The surface covered by this nanobody comprised the target's N-terminal stretch, the helix that follows it and a neighbouring patch of hydrophobic strand residues. The target was a DUF1491 family protein, or possibly one domain of it, from an Alphaproteobacteria bacterium. All structures and binding effects described here were predicted by computation, and none was measured in a laboratory.

Target: MSAQIPTALFVEGHLANLTAKAVSYYFIQKGNAASGLILVKITNINGRARLLVQQRDFTHDCLVWRAALEEETVEERDADAYIKRAISRDPDLWVLEIEDETLANPFEEASRIES

Starting nanobody: DVQLVESGGGSVQAGGSLRLSCAASGRISSFNILAWFRQAPGKEREFVVAILQSLNRTSYADSVKGRFTISVDNAKDTVYLQMNSLKPEDTAVYYCAAFVFGGGPFSYTDYWGLGTQVTVSS

The predicted pose of the binder on its target:
């Protein structure tokens, strides 16, 4: 495997930033501390959500983020159904929910693929 | 832009100790995570230890737990790896790495040194 920071340490560091900005988050599932991948649901009070998942890019030997569903913004119930299926298939997966009224695209500004 | 330079490698007999240093060209406090990785010949680079600076939280690979210690000297912009009770299987090139979190959730930029050789003879 390529070099990787343990997922738990990476998650903890980013969540400390969210806490400092008073952004609400929830763990739906805590995954494998060393190597688990991350699924993030970003939701608002209007029942809409964005669902982003980490995937390994074997061509560039790195992790990338992509939308987990066909549409970038979906009904929250559809995101929740996806999450239920993902959790049932992968207990190592980290699943987090972030509340953000704007549903801002957290990956527009930076990505590991974008150096 | 940012450069990391490792030093302190060398040859030592099994059971011995070495201390590796990694000097940063910028302020080391600006990095969210500082880490050491290693790569033995013919193997993939593997994680050794990391520190999340904001919470002073460390994580060690199981193979080095209790033997290796990471530390940071902010005044000297240097991160260290103290390696005790060295074994032949610790023989590898050791790399210093630093991670800066980006603007979005779970994004980062990483910086890597060129490595320093550690050889442990039985």
């Amino acid at each position: 495997m390529s070099a990787q920071i343990p997922t738990a340490l990476f998650v903890e560091g980013h969540l400390a930033n969210l806490t400092a900005k008073a952004v609400s988050y929830y763990f739906i599932q805590k995954g494998n501390a060393a190597s688990g991948l991350i699924l993030v649901k970003i939701t608002n009070i209007n029942g809409r959500a964005r669902l982003l998942v980490q995937q390994r890019d074997f061509t560039h030997d790195c992790l990338v983020w992509r939308a987990a569903l066909e549409e970038e913004t979906v009904e929250e119930r559809d995101a929740d159904a996806y999450i239920k299926r993902a959790i049932s298939r992968d207990p190592d997966l980290w699943v987090l929910e972030i509340e953000d009224e704007t549903l801002a695209n957290p990956f527009e500004e930076a990505s590991r693929i974008e150096s | 832009d940012v450069q990391l330079v490792e030093s302190g490698g060398g040859s030592v007999q099994a059971g011995g100790s070495l201390r590796l240093s990694c000097a940063a060209s910028g302020r080391i406090s600006s990095f969210n995570i500082l880490a050491w990785f290693r790569q033995a010949p013919g193997k993939e680079r593997e994680f050794v230890v990391a520190i999340l600076q904001s919470l002073n939280r460390t994580s060690y690979a199981d193979s080095v737990k209790g033997r290796f210690t990471i530390s940071v000297d902010n005044a000297k912009d240097t991160v260290y790896l103290q390696m005790n009770s060295l074994k032949p299987e610790d023989t590898a090139v050791y790399y210093c790495a630093a991670f800066v979190f980006g603007g979005g959730p779970f994004s980062y930029t990483d910086y890597w040194g060129l490595g320093t050789q550690v050889t442990v003879s039985s």

Numbering runs sequentially along each chain, with no antibody scheme. At the start, the binder's framework residues F37, F47 and W112 covered target A3 to P6. In CDR2, L52, L55 and R57 lay along the helix, with R57 forming a salt bridge to target E12. In CDR3, F101 rested on the helix and F106 reached between helix and strands. Each variant was built on the working design, the best so far, and compared with it.

The variant combining L52N, R57G and D110Q brought a large fall in predicted affinity. Binder L52 had lain against target L9, E12 and G13, and R57 against L9 and E12, while D110 in CDR3 had no stable partner. No reliable binding arrangement emerged for the variant. Removing a hydrophobic side chain and the salt bridge together probably weakened CDR2's hold on the helix.

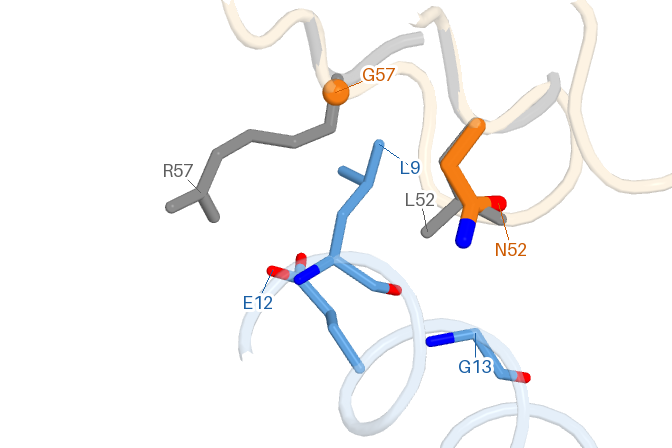
L52N and R57G laid onto the earlier pose beside target L9, E12 and G13, with old side chains gray, new ones orange and target residues blue. Each close-up shows one of several predicted models, with close polar atoms joined by dashes; the text counts only contacts that most of the models share.

With Y108R in CDR3, predicted affinity fell. The tyrosine had rested against target F10, whereas arginine only grazed F10 and a few other residues. A flexible, charged side chain seems a poor substitute for a ring at this hydrophobic spot.

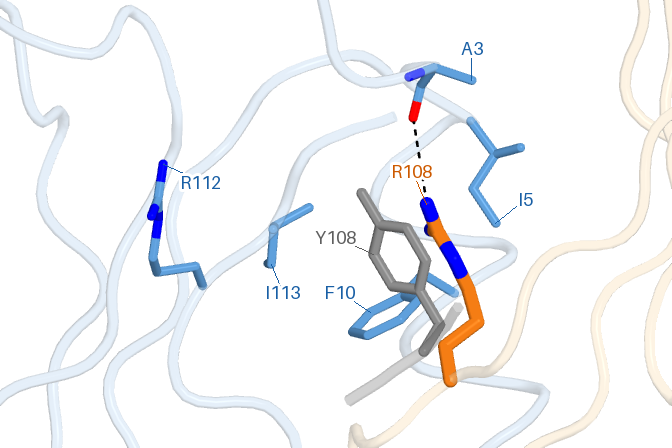
Y108R with target A3, I5, F10, R112 and I113.

F99I, also in CDR3, raised predicted affinity. Both side chains contacted target I5, and the only other change was that binder R57 lost its close packing with target E12, so the contacts do not explain the gain. The smaller isoleucine may simply have fitted more comfortably. This variant became the working design.

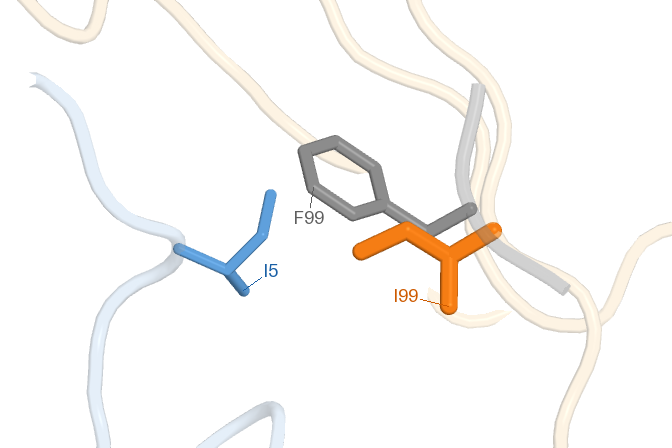
F99I with target I5.

Predicted affinity fell when F106W was paired with S107A. Binder F106 had been surrounded by target F10, V11, H14, I38, V40 and W65, but the tryptophan found no consistent contact in this model. Position 107 brushed target H14 before and after. The vacated hydrophobic pocket probably mattered, although the contacts do not show why the new ring stayed out.

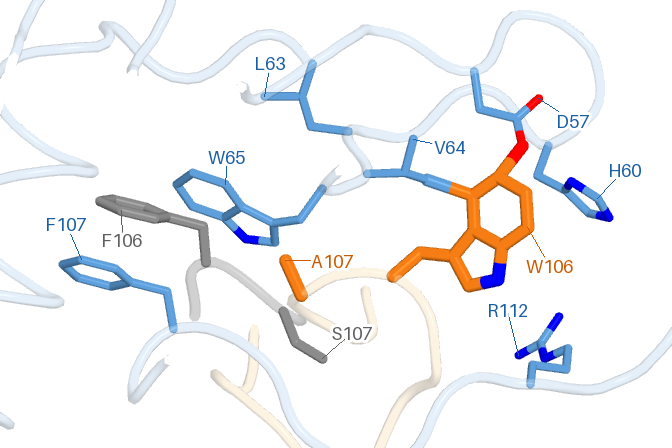
F106W and S107A, with the old binder laid onto the new pose, near target H60, L63, W65 and F107.

F101Y with D110N lowered predicted affinity. The tyrosine kept the phenylalanine's contacts with target G13 and H14, hydrogen-bonded to their backbone and reached N17, while position 110 remained unengaged. Binder F106 lost target I38. That loss, or the cost of burying a hydroxyl, may have outweighed the new bonds.

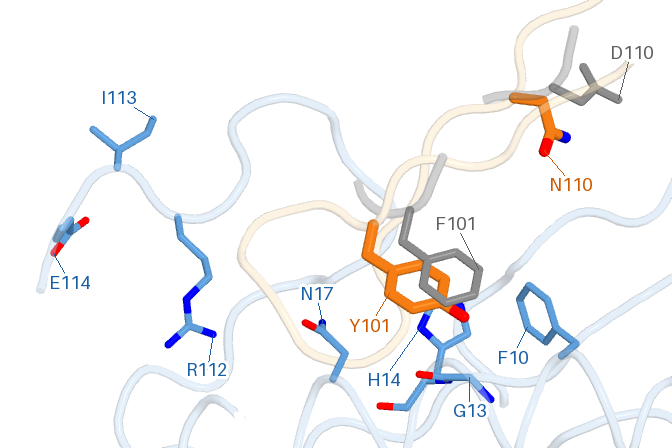
F101Y and D110N with target residues including F10, G13, H14 and N17.

A50V, S59L and D110T together left predicted affinity about level. The two larger CDR2 side chains firmed up marginal contacts, V50 with target I5 and L9, and L59 with target P6. T110 had no lasting partner. Meanwhile binder I99 lost target I5 and F106 lost target F10, so gains and losses may have cancelled. The working design was retained.

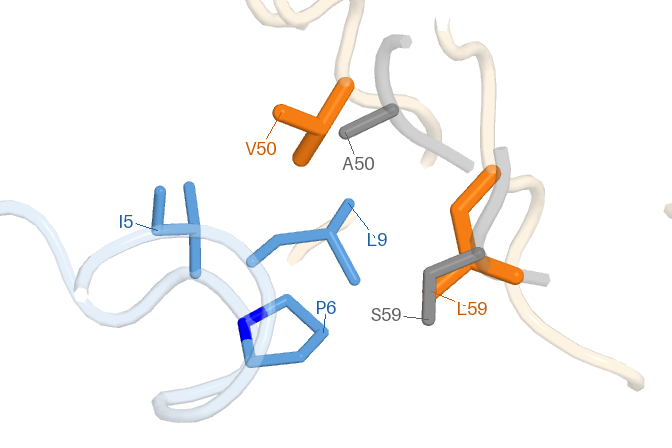
A50V and S59L with target I5, P6 and L9.

S59D and F101V sent predicted affinity sharply down. Valine kept target H14 and made a backbone hydrogen bond to N17, but no longer covered G13. Aspartate, like the serine before it, only skimmed target P6 and L9. Either the reduced cover on the helix or a charge beside nonpolar residues could have been responsible.

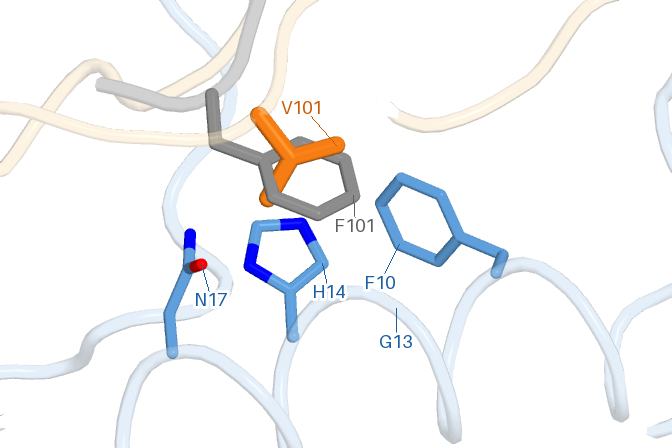
F101V with target F10, G13, H14 and N17.

Predicted affinity rose with F31L, S107A and D110E. Binder position 107, which had only brushed target H14 and E109, now settled against target P106, a suitable neighbour for a methyl group. Position 31 in CDR1 and position 110 had no regular contacts before or after. Elsewhere, binder F47 gained target I5, I99 gained F10 and F101 gained N17. No single substitution can be credited, and all three entered the working design.

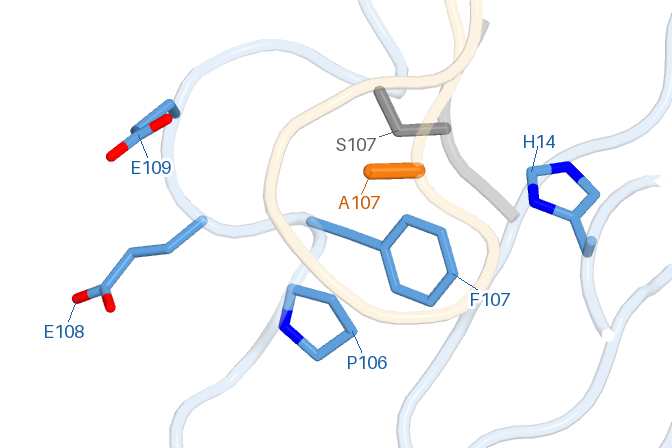
S107A with target H14, P106, F107, E108 and E109.

G103P with F106I made little difference to predicted affinity. The CDR3 proline preserved the glycine's backbone hydrogen bond to target K21 and added contacts with target E108 and E109. Isoleucine gave up much of the pocket but kept target V40 and W65, bonded to W65 through its backbone and reached target L52, P106 and F107. The new contacts apparently made up for the old, and the working design stayed unchanged.

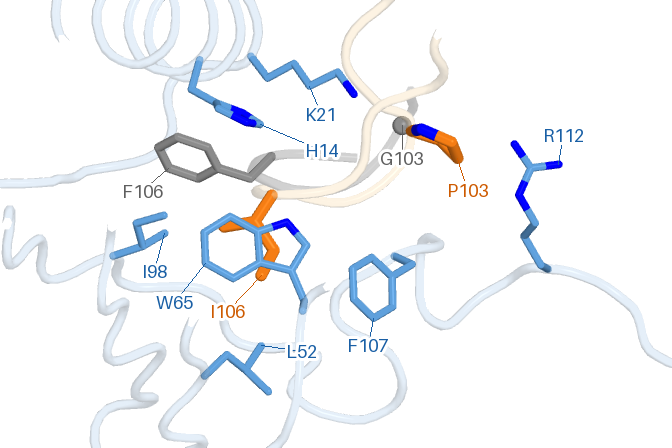
F106I and G103P with target residues including H14, K21, W65 and F107.

When G103P was combined with F106E, predicted affinity fell steeply. The bond to target K21 survived, but glutamate left the pocket, only grazing target N105, and the binder shifted. This variant differed from the previous one only at position 106, so the gap between them belongs to glutamate, presumably because its charge is costly to bury among hydrophobic residues.

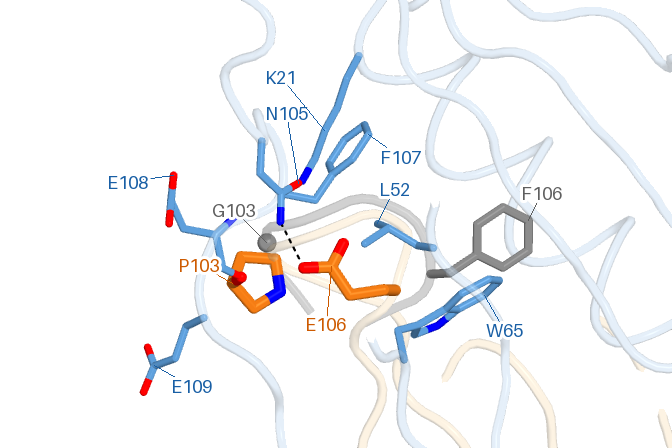
F106E and G103P, with the old binder laid onto the new pose, near target K21, W65, N105 and F107.

L52Y alone caused a large fall in predicted affinity. The binder's leucine had spanned target L9, E12 and G13, while tyrosine kept only G13, hydrogen-bonding to its backbone. The binder moved, and its G103 lost the bond to target K21. The ring was probably too bulky for a position so close to the helix.

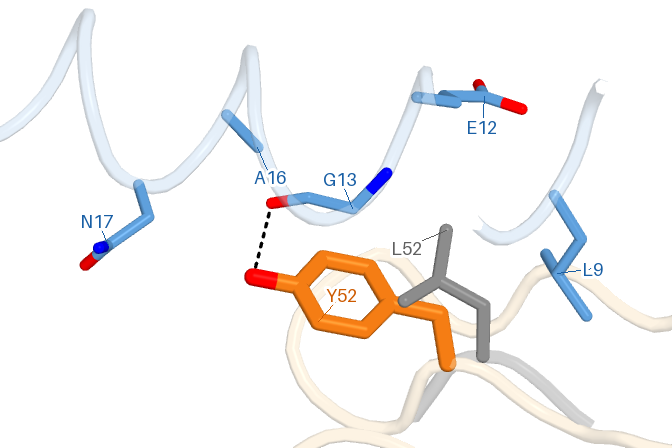
L52Y with target L9, E12, G13, A16 and N17.

For L55R with A107L, predicted affinity dropped. Arginine lay against target E12 as leucine had, without forming a salt bridge. Binder L107 added target F107 to the existing contact with target P106, and binder E110 reached target S2 and A3, but I99 lost target F10. The extra bulk may have disturbed CDR3, though the contacts give no clear cause.

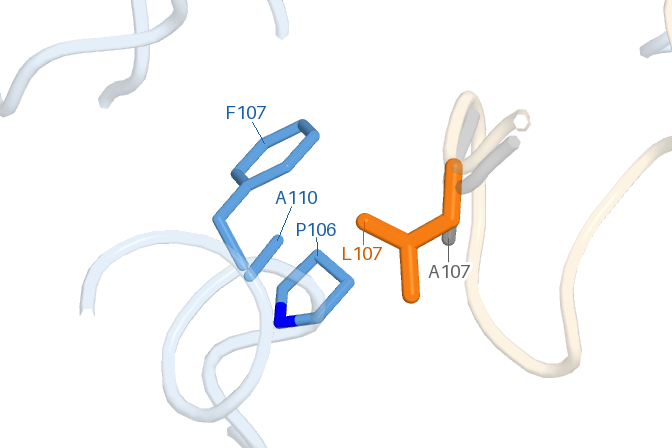
A107L with target P106, F107 and A110.

R57Y and F106R together reduced predicted affinity. Tyrosine maintained the contact with target L9 but could not replace the salt bridge to E12. Arginine at 106 abandoned the pocket for target C62, and the binder shifted, losing the bond to target K21. Both the broken ion pair and the emptied pocket were plausible costs.

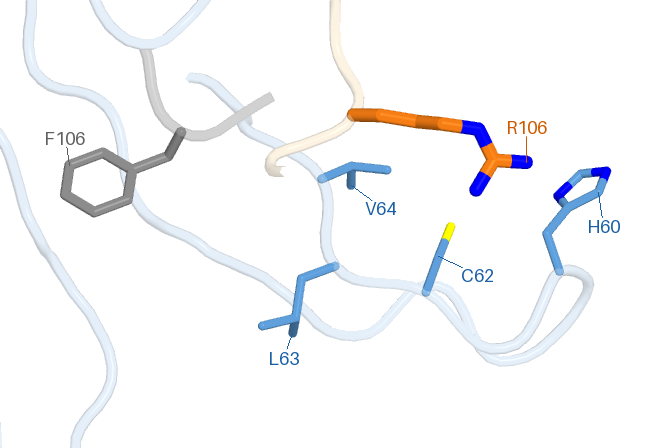
F106R, with the old binder laid onto the new pose, near target H60, C62, L63 and V64.

Predicted affinity also fell with L55I and F106A. Isoleucine lost the leucine's contact with target E12 and merely skimmed A16. Alanine ended up beside target C62 as the binder changed position. A methyl group was probably too small to anchor CDR3 in the pocket.

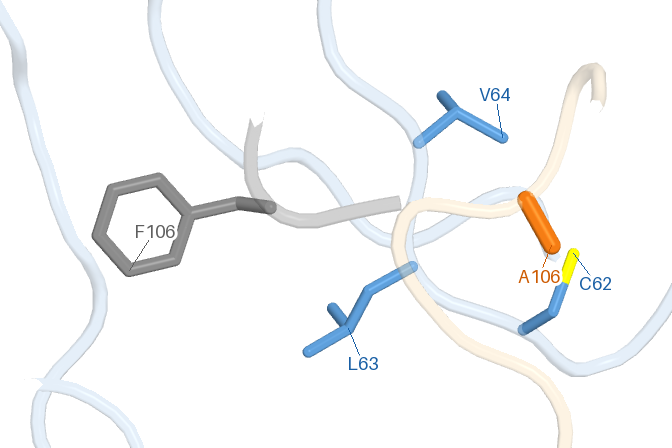
F106A, with the old binder laid onto the new pose, near target C62, L63 and V64.

L55P with F106W produced a rise in predicted affinity. Proline kept the contact with target E12. This time tryptophan occupied the pocket, retaining target V11, H14, I38, V40, W65, L96 and I98 and trading F10 and L15 for L18, P106 and F107. Binder Y108 also gained target H14 and a hydrogen bond to W65. The larger ring plausibly filled the site better, but the earlier F106W variant also carried A107 and fared worse, so the proline or the residues at 31 and 110 may have mattered. Both substitutions joined the working design.

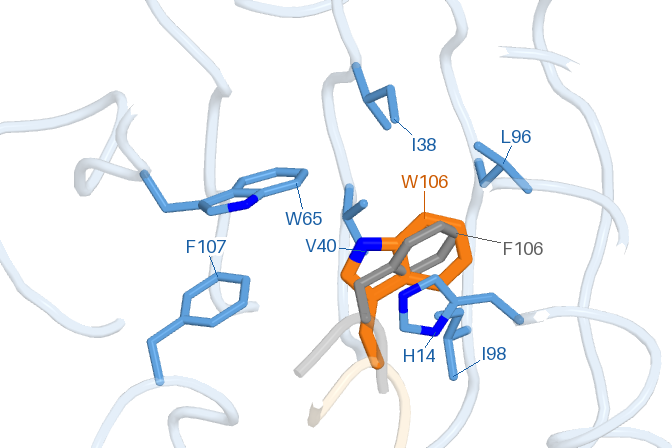
F106W with target H14, I38, V40, W65, L96, I98 and F107.

L31N, W106A and E110Q lowered predicted affinity greatly. Alanine lost the entire pocket and only brushed target E108. Glutamine lost the hydrogen bond that binder E110 had by then formed with target S2, and position 31 still had no partner. The binder shifted, and Y108 lost its bond to target W65. Removing the large ring was the likeliest cause, though it was not isolated.

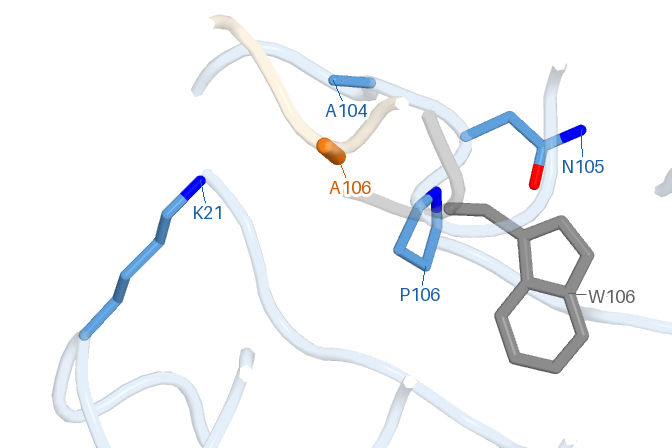
W106A, with the old binder laid onto the new pose, near target K21, A104, N105 and P106.

With I99W, predicted affinity fell a long way. Isoleucine had contacted target F10, whereas tryptophan met I5 instead, and binder F101 and P105 lost target N17 and D100 respectively. Since isoleucine had also outperformed phenylalanine, space at this position appears to be limited.

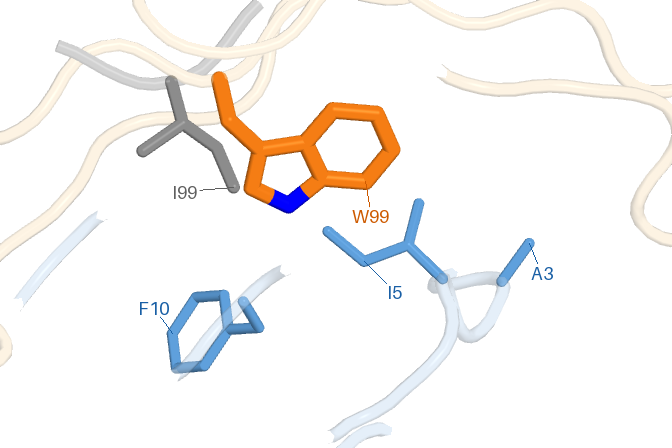
I99W with target A3, I5 and F10.

Pairing R57N with F101I led to a fall in predicted affinity. Asparagine contacted target L9 and E12 but replaced the salt bridge with a neutral hydrogen bond. Isoleucine met the same target residues as phenylalanine, G13, H14 and N17, while binder W106 lost target L18. The missing charge pairing or the loss of a flat ring against the helix could explain the result.

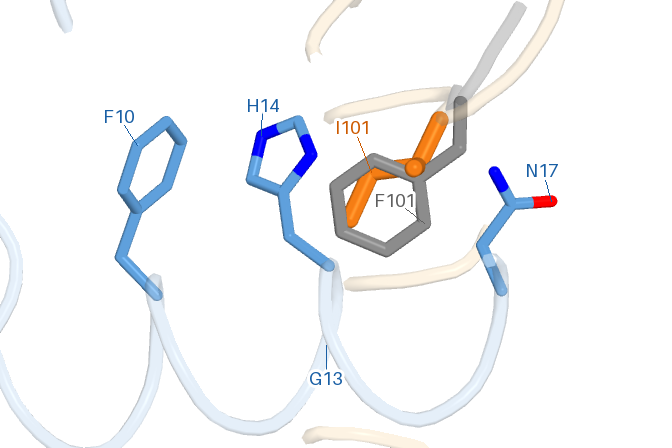
F101I with target F10, G13, H14 and N17.

The best design overall carried F31L, L55P, F99I, F106W, S107A and D110E. Its predicted affinity was far above that of the start, and its interface was modelled with confidence.

Final nanobody: DVQLVESGGGSVQAGGSLRLSCAASGRISSLNILAWFRQAPGKEREFVVAILQSPNRTSYADSVKGRFTISVDNAKDTVYLQMNSLKPEDTAVYYCAAIVFGGGPWAYTEYWGLGTQVTVSS

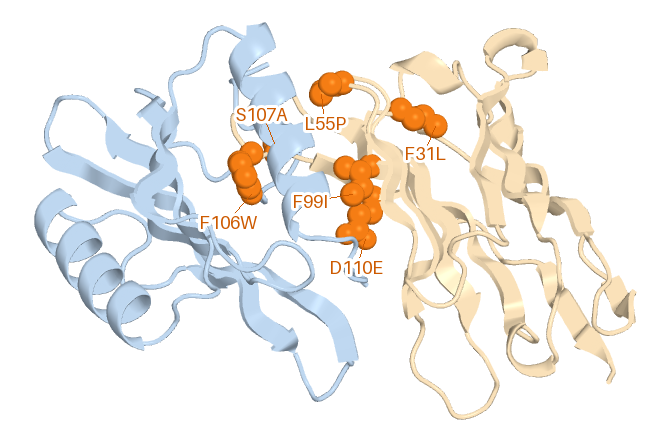
The final complex, with the target pale blue, the binder pale orange and side chains that differ from the start as orange spheres.

Against this target, the predictions favored a large hydrophobic side chain at binder position 106, seated among target V11, H14, I38, V40, W65, L96 and I98. The best design used tryptophan, although its seating depended on context, and phenylalanine or, alongside G103P, isoleucine also served. Every variant with alanine or a charge there lost ground. Nearby, the models preferred a compact isoleucine at 99 and tyrosine over arginine at 108, both against target F10. Alanine at 107 accompanied a gain, and the backbone of binder G102 and G103 bonded to target K21.

Along the helix, the predictions favored keeping binder L52, R57 opposite target E12, and F101 over target G13 and H14, though positions 57 and 101 were only changed alongside others. Framework F37, F47 and W112 covered the target's N-terminus and were never varied. The changes to avoid, on these predictions, were bulky rings at 52 or 99, loss of the salt bridge, and trading hydrophobic fit for an extra hydrogen bond.